The target is a bacterial YcfA-like protein.

Target sequence: MWYYNFVTKRQKRLEKVRNNPKNVRFEELDQLLLEFGFKRRQPRSGSSHFIYIRGQLRLTIPMNRPHLREVYVKSVVKLLDEIENE

Starting nanobody, numbered sequentially along the chain: QVQLVESGGGLAKPGGSLRLSCVATGTINGTYYSGWYRQAPGKDRELVAEIEPGPEIEYADSVKGRFTISRDDAKNAVYLQMSDLKSEDTAVYYCNIDLPLRGVPFAIFLSYWGQGTRVTVSS

The predicted pose of the binder on its target:
Amino acid sequence: MWYYNFVTKRQKRLEKVRNNPKNVRFEELDQLLLEFGFKRRQPRSGSSHFIYIRGQLRLTIPMNRPHLREVYVKSVVKLLDEIENE
Amino acid sequence: QVQLVESGGGLAKPGGSLRLSCVATGTINGTYYSGWYRQAPGKDRELVAEIEPGPEIEYADSVKGRFTISRDDAKNAVYLQMSDLKSEDTAVYYCNIDLPLRGVPFAIFLSYWGQGTRVTVSS
């Protein structure tokens, strides 16, 4: 039950982000990346971006409010789709 | 394909200095991150210093004012000047370069690491 519920929640979150990439808040993408096994590295003081590490992969995501820039969201979704299918 | 070769580690006394060097083999084009990390026995690897593409530099709080990172693009080299060394600086130091992942144009990099160079600071 717990494992099934975790996978279902992650899949639903990815689908939500995929279907509406213009309206993704930082907190939504952050949660999704953590669920895919990325570790967030704390940015330096005054930095406007966050770093995520998973194996040899490094993501650098610029903070933007109220929503993240669509181009970064789409790139991350494409990467996460490749990870999920393999 | 990039290979990183570190040098300059060794034994130092408290208050001493060492200069670490890292030379990358292969072609490095475009935007990349370069830096130094360290790992003490029984601890996780931690960032020491990093140069970002927009040439901002980040230092761990524990080394600010004592360590200086620099980069020589003509030599494909990254340096860490270590001054006022303390026993807590004892660790294996790793050079790192993050290169853009081909085919994914934004925000995604592959990390390359050297084998590490040991720095021991003891009286």

All effects on binding described here, like the structures behind them, are a model's predictions and were not measured.

## Mutant 1: Y33F, L101P, F106G

In the nanobody's CDR1, Y33 lay against target R58 and T60. In CDR3, L101 grazed target L57 and F106 rested on target Y72. The three edits gave a predicted loss, and the mutant could not be placed reliably on the target. Removing a hydroxyl and a ring while altering loop flexibility leaves several possible causes.

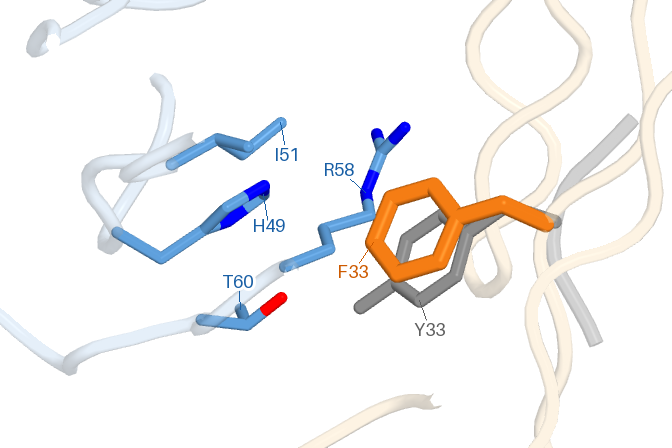
Y33F near target R58 and T60, with the old side chain gray, the new one orange and target residues blue. These views use one predicted model apiece and draw its polar contacts as dashes; the description keeps to bonds found in a majority of the models.

## Mutant 2: F109Y

F109, in CDR3, leaned on target R58 and shared a backbone hydrogen bond with it. Predicted affinity held steady, so the parent stayed. Tyrosine kept both interactions and its hydroxyl found no partner, while binder E52 lost its salt bridge to target R44.

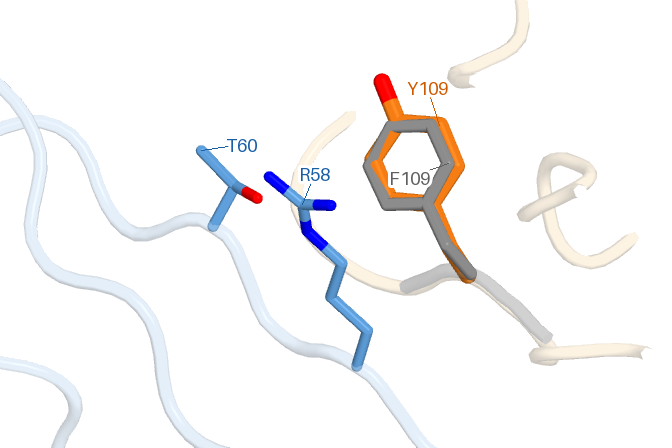
F109Y beside target R58 and T60.

## Mutant 3: E50G, L110S

E50, in CDR2, formed salt bridges with target R41 and R58, and L110, in CDR3, lay against target Q56 and L57. Predicted affinity fell sharply, and no trustworthy pose emerged. Removing an acid from between arginines is a plausible cause, although the smaller side chain at 110 may have contributed.

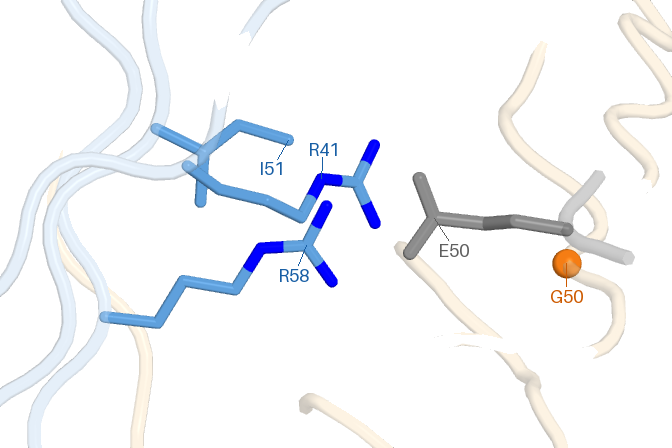
E50G with target R41, I51 and R58.

## Mutant 4: E58K, A107G

The nanobody's E58, in CDR2, rested against target R44. A107, in CDR3, touched target Y72 and made a backbone hydrogen bond with target T60. The result was a predicted loss, with the binding geometry left uncertain. Lysine may have been repelled by the target's arginines, but its effect was not separated from the glycine's.

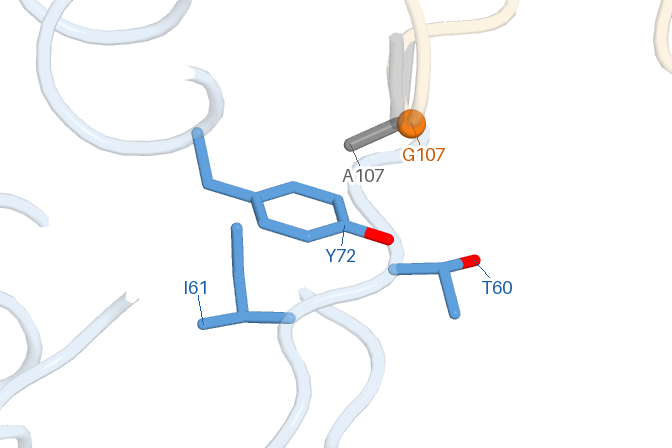
A107G near target T60, I61 and Y72.

## Mutant 5: V104T, I108R

Within CDR3, V104 brushed target S75, while I108 sat against target L59 and L79. Predicted affinity fell, and the model settled on no dependable complex. A charged arginine probably suited that leucine patch poorly, though the threonine could share the blame.

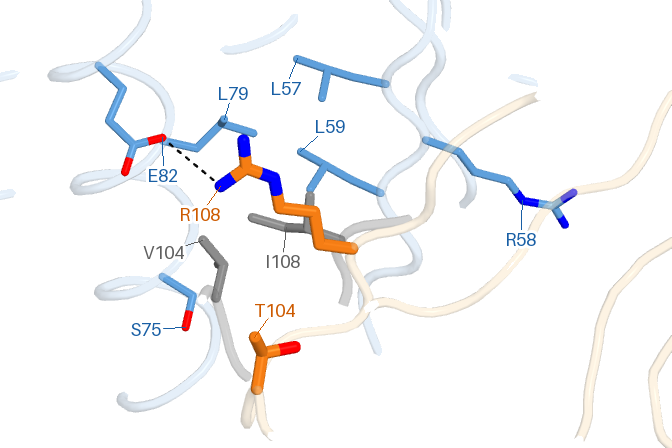
I108R and V104T near target L59, S75 and L79.

## Mutant 6: D98E, I108P

D98, in CDR3, lay against target R58 and formed a salt bridge with it, and I108 covered the target's leucine patch. This pair brought a large predicted loss and no reliable pose. Glutamate keeps the charge, so proline is the likelier culprit: it may have distorted a stretch whose neighboring residues hydrogen-bonded to the target's backbone.

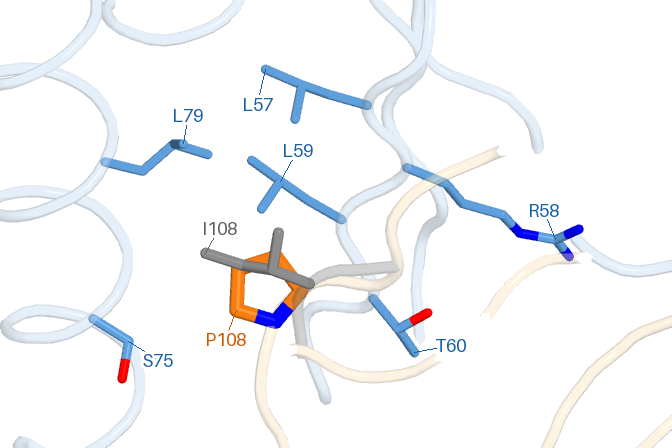
I108P beside target R58, L59, T60 and L79.

## Mutant 7: L110R

L110 had contacted target Q56 and L57. Predicted affinity rose with this single edit, and the mutant became the parent. Arginine hydrogen-bonded to target Q56, suggesting that a long polar side chain suited this spot better than leucine. The gain came even though binder E56 lost its salt bridge to target R44 and binder S111 lost a hydrogen bond to target Q56.

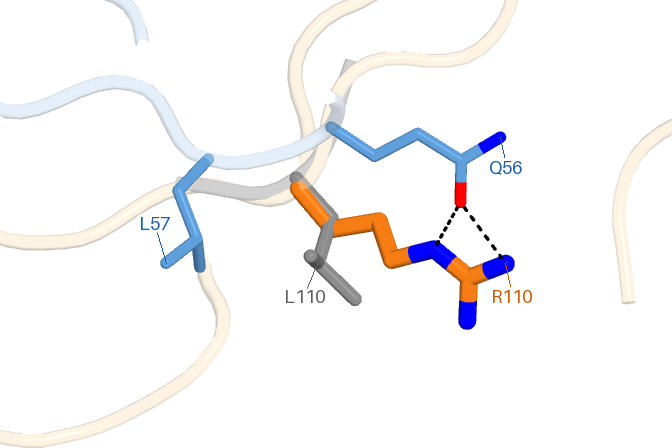
L110R beside target Q56 and L57.

## Mutant 8: Y33R, D98H

Both Y33 and D98 touched target R58, the aspartate through a salt bridge. The predicted loss was large, and the complex could not be modelled with confidence. Together the edits removed a negative charge and added a positive one beside an arginine, which probably turned attraction into repulsion.

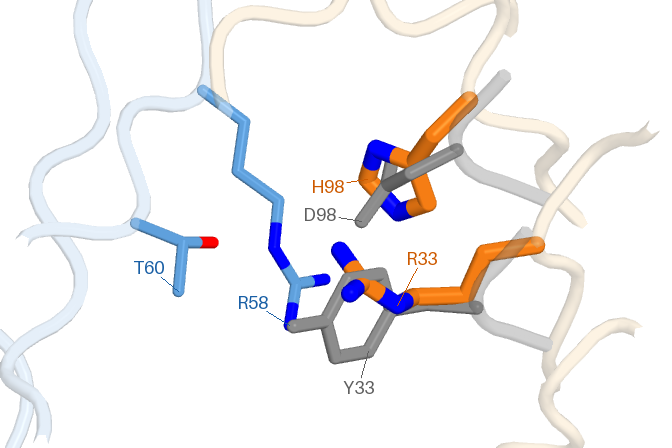
Y33R and D98H near target R58 and T60.

## Mutant 9: A107G, F109Y

A107 and F109 made backbone hydrogen bonds with target T60 and R58, and their side chains met target Y72 and R58, respectively. Predicted affinity was essentially unchanged, and neither edit was kept. Both backbone bonds survived. Glycine gave up Y72 but bonded further to T60, while binder P105 reached target V71 and Y72 and binder E58 reached target P43. These changes may have offset one another.

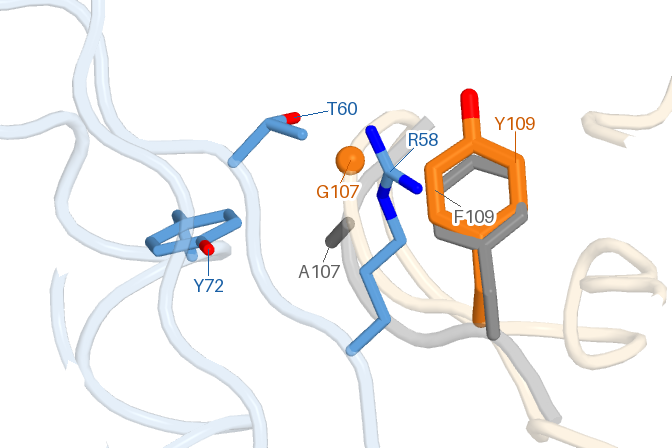
A107G and F109Y with target R58, T60 and Y72.

## Mutant 10: E58W, V104N

In this parent, binder E58 formed salt bridges with target R41 and R44, and V104 only skimmed target S75. Predicted affinity dropped. Tryptophan still lay against R44 but could not pair with its charge. Asparagine hydrogen-bonded to S75 and binder E50 picked up a bridge to R44, which apparently did not compensate for losing the acid.

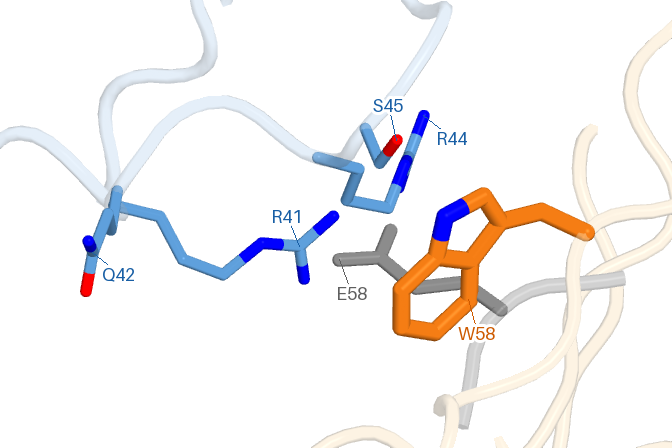
E58W near target R41, Q42 and R44.

## Mutant 11: V104F, I108V

V104 had little contact beyond a light touch on target S75, and I108 lay on target L59 and L79. The pair produced a predicted gain and entered the parent. Phenylalanine spread across K78, L79 and E82 on the target's helix, while valine kept both leucine contacts. Binder G103 and F106 gained backbone hydrogen bonds to target K78 and S75, and F106 also reached target V71. Better coverage of the helix probably helped, though neither edit was tested alone.

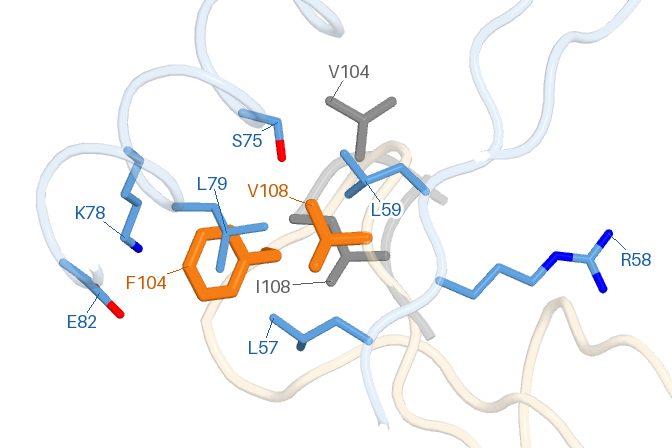
I108V and V104F with target L59, K78, L79 and E82.

## Mutant 12: Y33L, F109Y

Y33 rested on target R58 and T60, and F109 also lay along R58. The prediction showed no clear change, so the parent remained. Leucine scarcely reached R58, and tyrosine kept only the backbone bond. Binder D98 also packed less against R58, as did binder S111 against target Q56. The contacts do not explain why this cost so little.

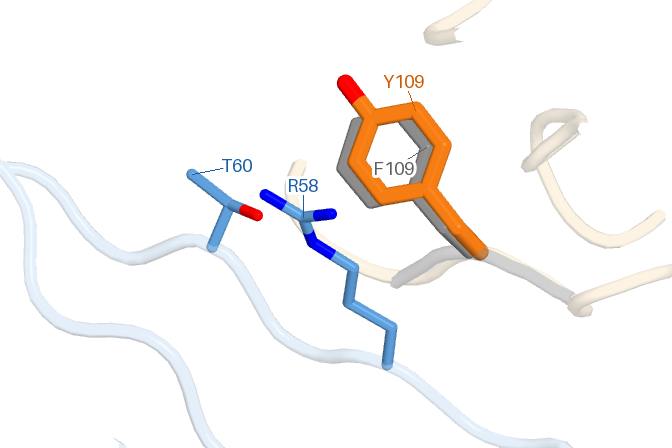
F109Y near target R58 and T60.

## Mutant 13: F106A

F106 touched target V71 and Y72, and its backbone hydrogen-bonded to target S75. Predicted affinity stayed level, and the edit was set aside. Alanine retained the Y72 contact and the hydrogen bond, suggesting that the ring was dispensable. Nearby, binder V108 gained contact with S75, and binder F104 lost contact with target E82.

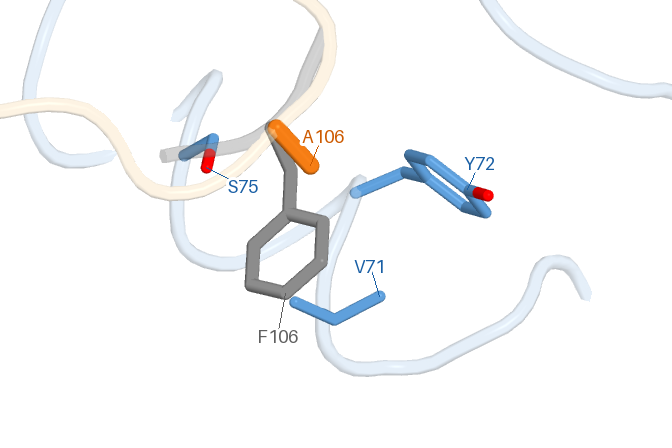
F106A beside target V71, Y72 and S75.

## Mutant 14: Y32H, A107G

Y32, in CDR1, had no lasting contact with the target, and A107 held it only through the backbone bond to target T60. There was a predicted gain, and both edits were carried forward. Histidine made no steady contact either, and glycine kept the same bond, so the contacts leave the gain unexplained. Neither edit can be credited alone.

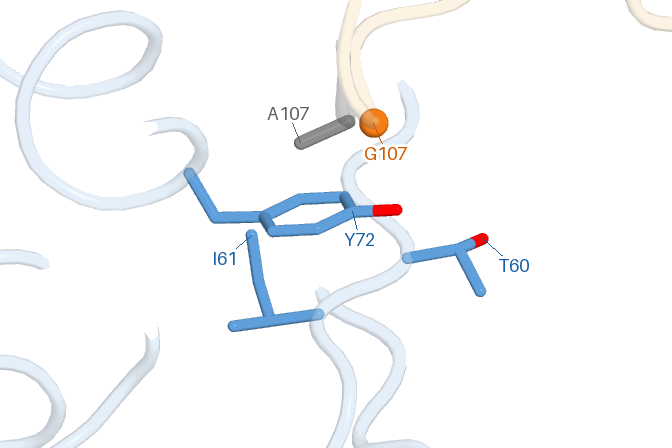
A107G with target T60, I61 and Y72.

## Mutant 15: F109Y

In the updated parent, F109 still met target R58 through both its ring and its backbone. Predicted affinity again showed no real shift, and phenylalanine stayed. Tyrosine reproduced both contacts, while binder E56 lost a salt bridge to target R44. The hydroxyl seemed to offer nothing useful.

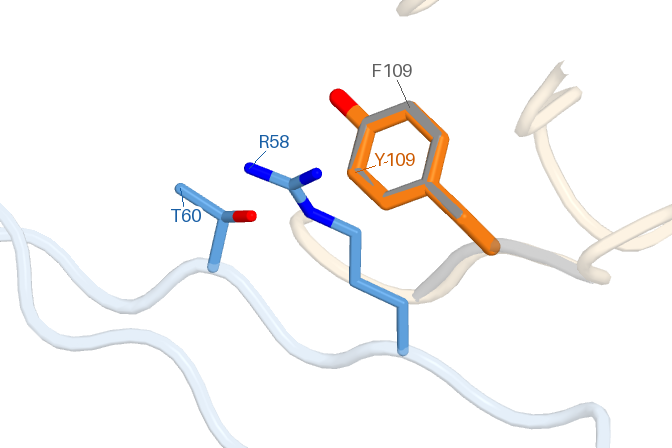
F109Y next to target R58 and T60.

## Mutant 16: E52N, D98E, F106A

E52, in CDR2, and D98 formed salt bridges with target R44 and R58, respectively, while F106 contacted target V71, Y72 and S75. The combination lowered predicted affinity. E98 and A106 preserved their predecessors' contacts, but N52 made no steady ones, and binder E56 also lost its bridge to R44. Weaker charge pairing at R44 is a likely cause, and new contacts elsewhere, including a hydrogen bond from binder Y33 to target T60, did not make up the loss.

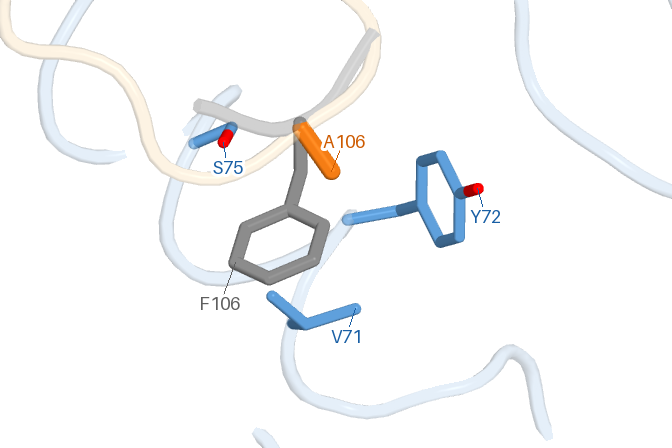
F106A near target V71, Y72 and S75.

## Mutant 17: G107V

G107 contributed a backbone hydrogen bond with target T60. Replacing it gave a predicted loss, so glycine stayed. Valine kept the bond and added contacts with target T60 and Y72, but binder F106 lost its hydrogen bond to target S75 and binder E56 its bridge to target R44. The branched side chain may have nudged the loop out of position, showing that extra contact need not mean a better fit.

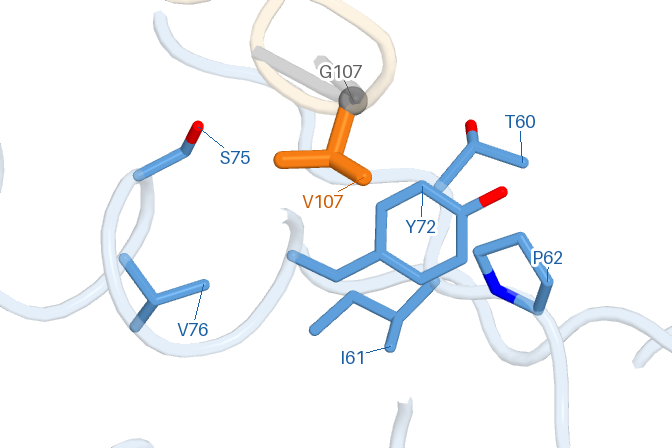
G107V among target T60, I61, Y72 and S75.

## Mutant 18: F104Y, F109Y

F104 lay across target K78, L79 and E82, and F109 along target R58. Adding a hydroxyl to each left predicted affinity about where it was, and the parent was retained. Y104 stayed on K78 and L79 and hydrogen-bonded to E82, Y109 kept the old contacts, and binder E58 lost its bridge to target R41. The rings seemed to matter more than their hydroxyls.

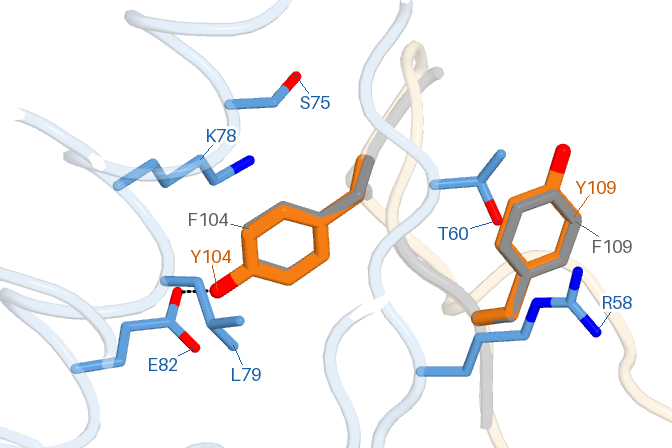
F104Y and F109Y with target R58, K78, L79 and E82.

## Mutant 19: F106D, V108F, S111I

F106 contacted target V71, Y72 and S75, and V108 sat on target L59 and L79. S111, also in CDR3, touched target Q56 and shared a backbone hydrogen bond with it. Predicted affinity rose, and this mutant became the parent.

F108 reached target L59, Y72, S75, V76 and L79, while I111 kept the backbone bond and lay against target I53, Q56, L57 and R58. D106 only brushed Y72. In the nanobody's framework, Y37 and L47 gained contacts with target I53 and R41, and D44 formed a salt bridge with target K39. Added hydrophobic burial at 108 and 111 probably outweighed the contacts lost at 106, although the edits were not separated.

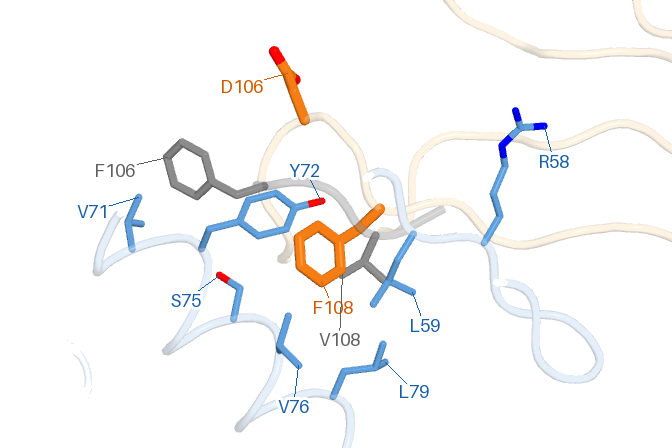
V108F and F106D with target L59, Y72, S75, V76 and L79.

## The resulting design

Mutant 19 was the best overall, with a confidently modelled interface and a large predicted gain over the start. It carried Y32H, V104F, F106D, A107G, I108F, L110R and S111I.

Final sequence: QVQLVESGGGLAKPGGSLRLSCVATGTINGTHYSGWYRQAPGKDRELVAEIEPGPEIEYADSVKGRFTISRDDAKNAVYLQMSDLKSEDTAVYYCNIDLPLRGFPDGFFRIYWGQGTRVTVSS

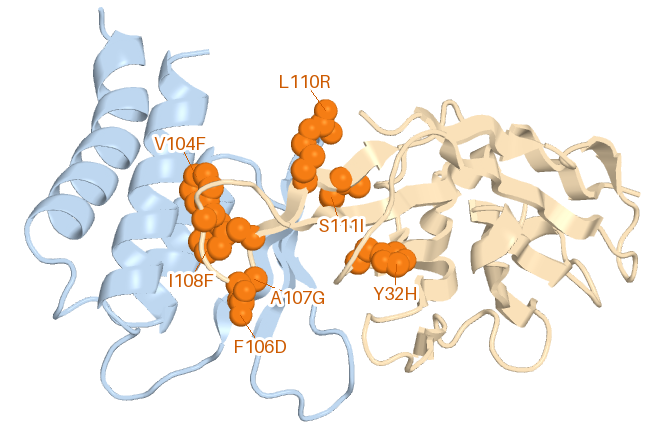
The whole final complex, with the target pale blue, the binder pale orange and side chains that differ from the start as orange spheres.

## What the predictions favor

The predictions favored a binder that answers target R41, R44 and R58 with acids, here E50, E52, E56, E58 and D98. They also favored a CDR3 whose backbone pairs with target T60, R58 and Q56 through binder positions 107, 109 and 111.

Along that loop, the preferred side chains were an aromatic at 104 against the target's helix, glycine at 107, and a hydrophobic residue at 108 over target L59 and L79, with phenylalanine in the best design. Either phenylalanine or tyrosine served at 109. Arginine at 110 suited target Q56, and isoleucine at 111 covered target I53 and L57. Positions 33 and 106 tolerated the loss of their rings.

The predictions argued against valine at 107, arginine or proline at 108, and removing acids or adding positive charge near the target's arginines. Of these warnings, only the one at 107 came from an edit tested alone.